# Side-chain swaps in a nanobody modelled against a bacterial transglutaminase

The target was a bacterial transglutaminase: MSVPIYLLPATFIDSDAANVGAYAYETTLGIEDDIDRIIALYRRIRDDIPYTPYLDYNDPQVFKASWALEEGIGFCISKAALLAACARALGIPARLGFADVRNHMTSARLRQFVGGDVMRWHAFAELFLKGKWVKATPAFNIGLCEKFGIKPLEFNGTEDSIFHPFTQDGQQHMDYIRERGSFSDVPLDHIMTCFRAECPQIFNSAFVQGDFAAEGAAEAKAS

The starting binder was a nanobody, numbered sequentially along its chain: QVQLQESGGGLVQAGGSLRLSCTTSGRTSTLVAMSWFRQAPGEEREFVGAIRLRRGITYYADSVKGRFTISRDNAKNTFYLQMNSLKTEDTAVYYCAATLPAARLDDESRYFYWGQGTQVTVSS

This is the structural model for those sequences.
């Protein structure tokens, strides 16, 4: 018998880590339906783990699901990896989707850090629920969204939860520029090759001192 | 999967000291942070202080800062609240709590595991 690759523990989607398993179990205690389980996990991961882009990308541990729980911070890749890891720990097939996006939830410091407004290798989780793959984007916590003056992204378990470029009321937009595909684990070598070529400032550890939530509050006042 | 047991509560005169203990058992290696909360009769539960387990960094509510100290003994799986210069306002049931995520340590909704509580009464 073969086990689908999207159910197995991986290096960065480390669903067999003790803290990942405990978090998945405790968050879904008393919930039987797989869609409801993922909704509960999505909301907890989105809001329990504050988003920061200012991590030390010289350390590959920042891409691990278990590390995001342990440190209590994360970014789009690690928070998506955590949702996927929790799903796998519960027997729900999960993987990561990646795209290059133009990110309108930004600041002057973030634009300096990434070299513009394009976020390469933006990640979302893909969960296999009721016979189909559904996208979930748990990156931006409610507290951060409030500081940027934007609505947090919801997930209902049946429709893709991704940012849409067309909102007319000044809400956050991500323009999806290039799809990079779906992966069973974080494709770290591909990501690092791209980052070194296109975004070398993300390896500048001086930026780890940044406070993205404070930048969000400042940007909202200026707009 | 984690059990918490408080001890050390009791009656103490204002200006006195008391040390509370919280013993942990079970799958304690998954814990990221531990905290003390307290609840006076008819009031909401309020944050007292917390410790991040990996780094040992402590946080305190303003009302107890400088008077209360959180510490731990890893060998005994025990976490302490040393309460000095006690005031009658410190009278409450004290709860230890533990969690997996480390963000927002003053938010009781973030804690998965709770003790039963121990009564502290400060007489004038």
């Amino acid at each position: 018998m073969s086990v689908p690759i999207y159910l197995l523990p991986a290096t960065f989607i480390d669903s067999d880590a003790a803290n990942v398993g405990a978090y998945a179990y405790e968050t879904t205690l008393g919930i039987e339906d797989d869609i409801d389980r993922i909704i509960a996990l999505y909301r907890r991961i989105r809001d329990d783990i504050p988003y920061t882009p200012y991590l030390d990308y010289n350390d590959p541990q920042v891409f691990k699901a278990s590390w995001a729980l342990e440190e209590g911070i994360g970014f789009c890749i690690s928070k998506a990896a955590l949702l996927a890891a929790c799903a796998r720990a519960l027997g729900i097939p999960a993987r990561l989707g990646f795209a290059d996006v133009r990110n309108h939830m930004t600041s002057a410091r973030l634009r300096q850090f990434v070299g513009g407004d394009v976020m390469r290798w933006h990640a979302f989780a893909e969960l296999f629920l009721k016979g189909k793959w559904v996208k979930a984007t748990p990156a931006f916590n409610i507290g951060l969204c409030e500081k940027f003056g934007i609505k947090p992204l919801e997930f209902n378990g049946t429709e893709d939860s991704i940012f849409h470029p067309f909102t007319q009321d000044g809400q956050q937009h991500m323009d999806y520029i290039r799809e990079r595909g779906s992966f069973s684990d974080v494709p770290l070598d591909h990501i690092m090759t791209c980052f070194r070529a296109e975004c070398p400032q993300i390896f500048n550890s001086a930026f780890v001192q940044g406070d993205f939530a404070a930048e969000g509050a400042a940007e909202a006042k200026a707009s | 999967q984690v059990q918490l047991q408080e001890s050390g509560g009791g009656l103490v005169q204002a200006g006195g000291s008391l040390r509370l203990s919280c013993t942990t058992s079970g799958r304690t290696s998954t814990l990221v942070a531990m905290s003390w909360f307290r609840q006076a009769p008819g009031e909401e539960r309020e944050f007292v202080g917390a410790i991040r387990l990996r780094r040992g960094i402590t946080y305190y509510a303003d009302s107890v800062k400088g008077r209360f100290t959180i510490s731990r003994d890893n060998a005994k799986n025990t976490f302490y609240l040393q309460m000095n210069s006690l005031k009658t306002e410190d009278t409450a049931v004290y709860y230890c709590a533990a969690t997996l995520p480390a963000a927002r340590l003053d938010d009781e909704s973030r804690y998965f595991y709770w003790g039963q509580g121990t009564q502290v009464t400060v007489s004038s």

All structures and binding outcomes described here were computed rather than measured.

## 1. L100→R

The swap L100→R, in CDR3 of the binder, weakened predicted binding relative to the starting design, which served as the reference. Leucine had rested against the helical target residues A22 and Y23, whereas the arginine variant could not be placed with confidence. A long, charged side chain probably suited this methyl group and aromatic ring poorly. Leucine was retained.

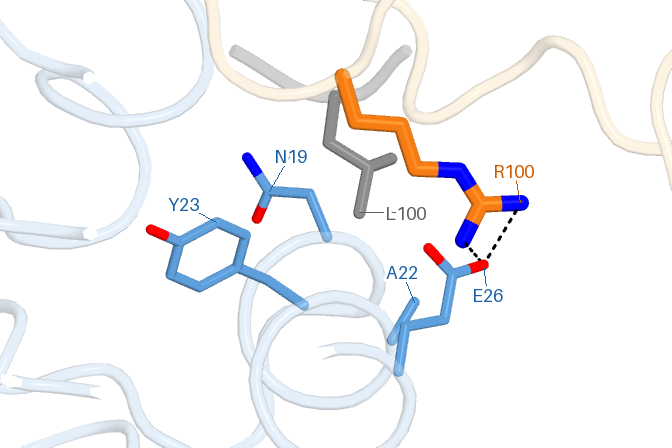
Binder swap L100→R beside target N19, A22, Y23 and E26, with the old side chain in gray, the new one in orange and target residues in blue. Throughout, dashed lines are the polar contacts of just the one model drawn; the text counts only contacts that most of the models share.

## 2. T30→Q

Following T30→Q in CDR1, the modelled complex showed impaired binding. Threonine had fitted against A18, N19 and A22 on a target helix, but no reliable pose emerged with glutamine. The longer side chain may have needed more room than this close approach allowed, and the swap was discarded.

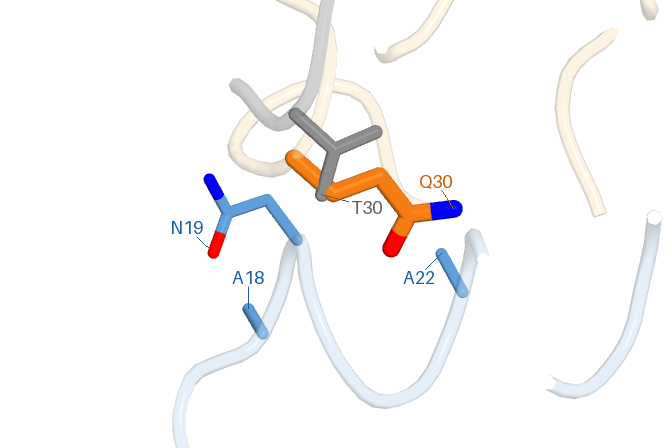
Binder swap T30→Q with target A18, N19 and A22.

## 3. P101→F

Scoring placed P101→F, in CDR3, far above the reference in predicted binding. Proline had contacted target Y23 and D48; phenylalanine kept both and also reached I49 and L69. Its large ring plausibly filled a hydrophobic patch that proline had only partly covered.

Elsewhere, binder R52 gained a salt bridge to target E71, binder A102 formed a backbone-to-backbone hydrogen bond with target L69, and binder A103 met target G72. Binder R110 lost its packing against target D48. This variant became the reference.

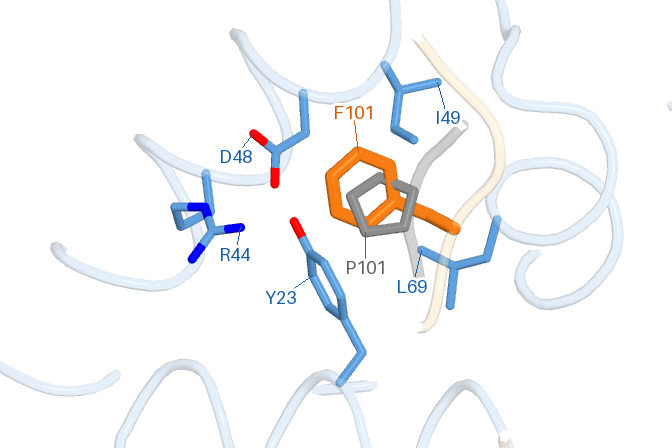
Binder swap P101→F among target Y23, R44, D48, I49 and L69.

## 4. A103→H

Predicted binding deteriorated sharply after A103→H in CDR3. Alanine had lain against the target loop residues P50 and G72, while histidine left the binder without a dependable pose. Because glycine lacks a side chain, a partner can approach its backbone closely, and such a fit probably left no space for an imidazole ring. Alanine was kept.

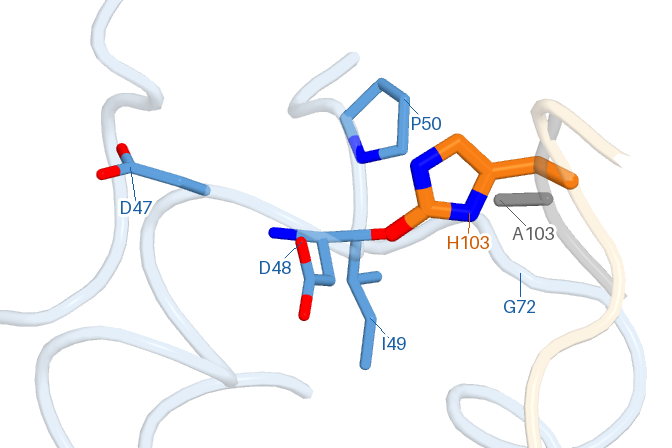
Binder swap A103→H near target D47, D48, I49, P50 and G72.

## 5. L100→Y

L100→Y greatly weakened predicted binding. In the reference, this CDR3 leucine contacted target A22, Y23 and E26; with tyrosine, the arrangement of the complex became uncertain. Together with the arginine result, this suggested that the site disfavored side chains larger and more polar than leucine, even with an aromatic neighbor on the target. The reference was unchanged.

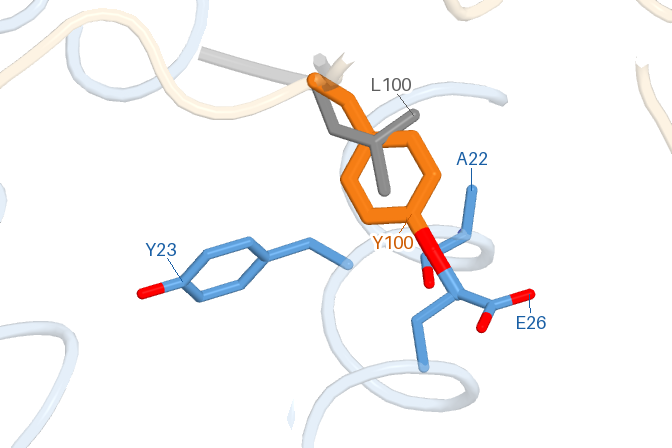
Binder swap L100→Y beside target A22, Y23 and E26.

## 6. T30→S

Following T30→S in CDR1, the modelled complex showed improved binding. Threonine in the reference touched target A18 and A22, whereas serine touched only A18, so the contacts alone did not explain the gain. Removing a methyl group while keeping the hydroxyl may have eased a tight fit, an interpretation consistent with the poorer result for glutamine. S30 joined F101 in the new reference.

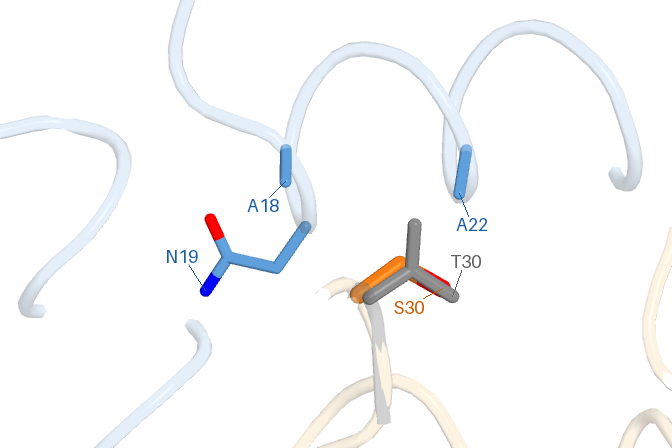
Binder swap T30→S with target A18, N19 and A22.

## 7. R104→F

The prediction for R104→F, in CDR3, placed it above the reference. Arginine had only grazed target D47, but phenylalanine settled against target D48 and P50. Binder R110 also gained a hydrogen bond to the backbone of target D47. Aromatic rings often pack well against proline, and this was probably worth more than a poorly engaged positive charge, even beside acidic residues. The swap was carried forward.

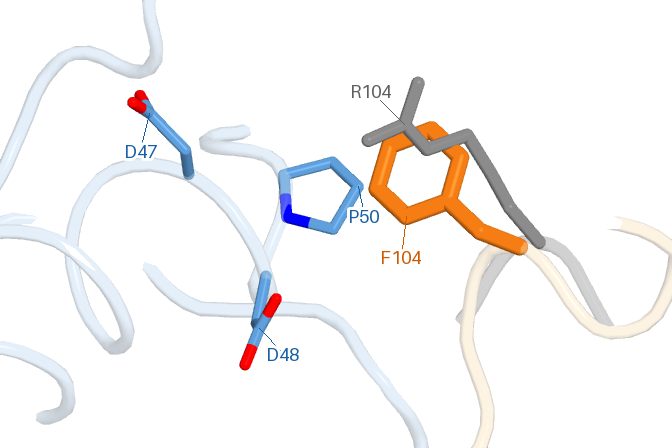
Binder swap R104→F near target D47, D48 and P50.

## 8. V32→A

Computed binding deteriorated after V32→A in CDR1. Valine had packed against target E70, whereas alanine made only marginal contact with L69 and E70, and binder R52 lost its hydrogen bond to the target E70 backbone. Binder S30 gained contact with target N19, and binder R54 a salt bridge to target E71, but these apparently did not compensate for the looser fit. Valine stayed.

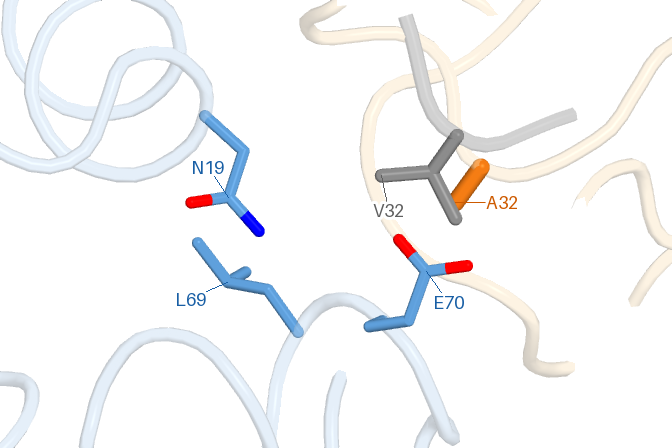
Binder swap V32→A with target N19, L69 and E70.

## 9. A102→Y

A102→Y, in CDR3, severely weakened predicted binding. The alanine backbone had been hydrogen-bonded to that of target L69, and the tyrosine variant yielded no trustworthy pose. Although tyrosine has the same backbone groups, its bulk probably prevented the main chains from approaching closely enough to pair. The swap was not adopted.

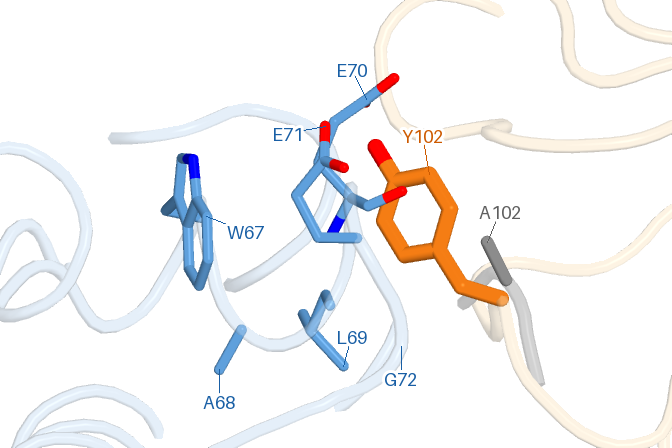
Binder swap A102→Y, laid onto the earlier design's pose, beside target W67, A68, L69, E70, E71 and G72.

## 10. R55→K

Following R55→K in CDR2, the modelled complex showed essentially unchanged binding. Lysine preserved the salt bridge that arginine had made with target E71, suggesting that positive charge mattered more here than the shape of the group carrying it. The reference kept arginine.

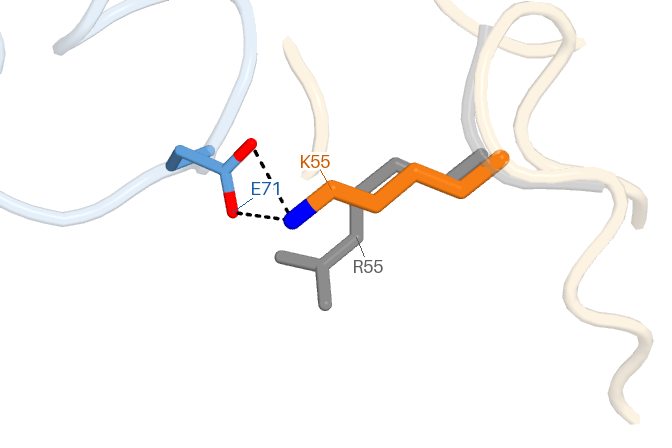
Binder swap R55→K beside target E71.

## 11. F101→I

Scoring put F101→I far below the reference in predicted binding. At this CDR3 position, isoleucine still contacted target D48, I49 and L69 but no longer reached Y23. Binder R52 and R110 lost their hydrogen bonds to the target backbone at E70 and D47, respectively, although R110 regained packing against target D48.

Hydrophobicity alone thus seemed insufficient. Proline had reached the Y23 side of the target patch and isoleucine the I49 and L69 side, but only phenylalanine spanned it, and it was retained.

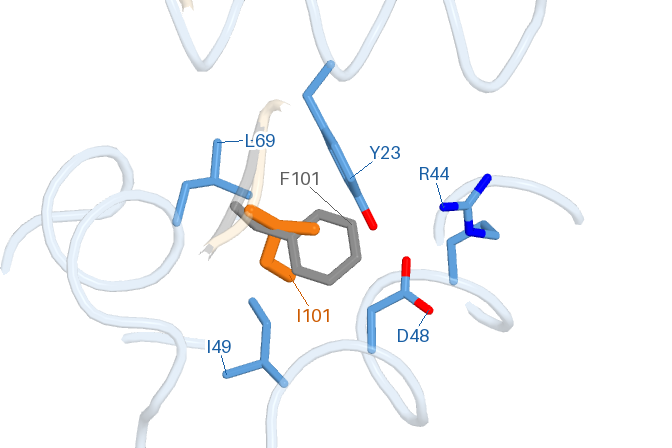
Binder swap F101→I among target Y23, R44, D48, I49 and L69.

## 12. L100→V

Predicted binding remained comparable after L100→V in CDR3. Valine maintained contact with target A22 and Y23 while exchanging E26 for N19. Set beside the arginine and tyrosine variants, this implied that a modest aliphatic side chain sufficed, with some latitude in its length. Leucine remained in the reference.

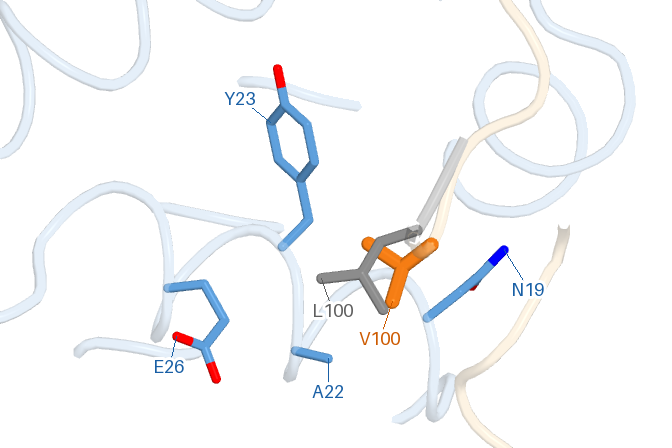
Binder swap L100→V with target N19, A22, Y23 and E26.

## 13. S29→L

S29→L, in CDR1, had no appreciable effect on predicted binding. Both serine and leucine merely brushed target A18, so the added hydrophobic surface presumably found little to bury itself against. Serine was kept.

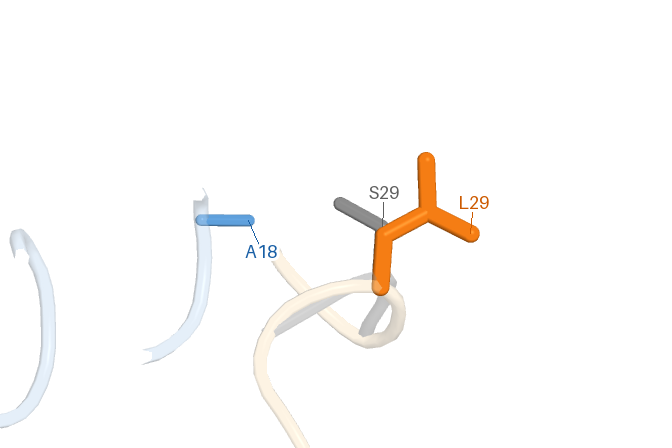
Binder swap S29→L near target A18.

## 14. V32→L

Following V32→L in CDR1, the modelled complex showed greatly impaired binding. Leucine kept valine's contact with target E70 and added L69. However, binder S30 lost contact with target A18, and binder F101 with target Y23 and I49. The extra length may have displaced neighboring parts of the binder, gaining a local contact at the expense of more valuable ones. Valine was retained.

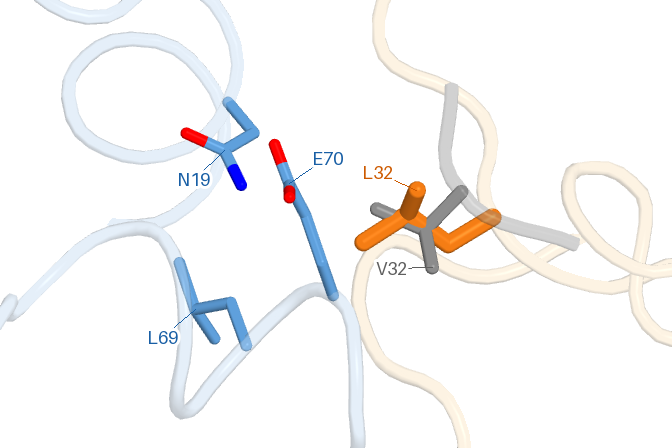
Binder swap V32→L with target N19, L69 and E70.

## The final design and the preferences of the target

The best design combined T30→S, P101→F and R104→F, and its predicted binding was far better than that of the starting nanobody.

Its sequence was: QVQLQESGGGLVQAGGSLRLSCTTSGRTSSLVAMSWFRQAPGEEREFVGAIRLRRGITYYADSVKGRFTISRDNAKNTFYLQMNSLKTEDTAVYYCAATLFAAFLDDESRYFYWGQGTQVTVSS

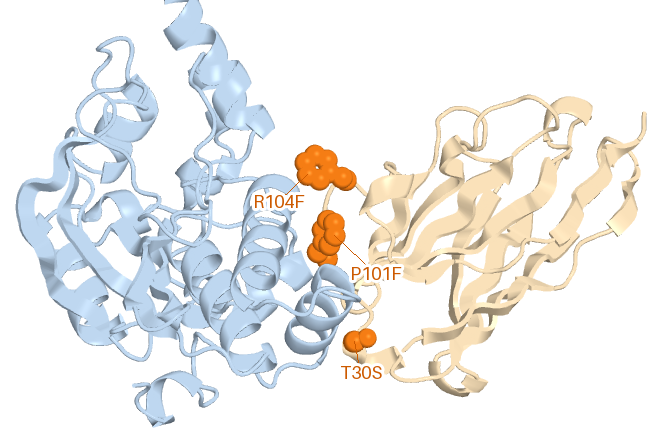
The whole final complex, with the target in pale blue, the binder in pale orange and the side chains that differ from the start as orange spheres.

The predictions favored an interface carried largely by binder CDR3. Phenylalanine was preferred at 101, spanning target Y23, D48, I49 and L69, and at 104, against target D48 and P50. Between them, alanines at 102 and 103 appeared to permit a close approach to the target backbone. At binder position 100, either leucine or valine suited target A22 and Y23. In CDR1, the preferred residues were compact: serine at 30 and valine at 32.

Charged and polar contacts surrounded this core. Binder R52, R54 and R55 formed salt bridges with target E70 or E71, and lysine served about as well at 55. Binder R110 paired with target D48, binder Y113 hydrogen-bonded to target E26, and binder F112 lay against target Y23, E26 and R44. Of these binder positions only 55 was varied, so the roles of the others rested on modelled contacts alone.

The predictions argued against arginine or tyrosine at binder position 100, bulky rings at 102 or 103, glutamine at 30, a smaller nonaromatic residue at 101, and either shortening or lengthening valine 32. They favored aromatic bulk where the target seemed to offer uncovered surface, and compact side chains where the two proteins already lay close.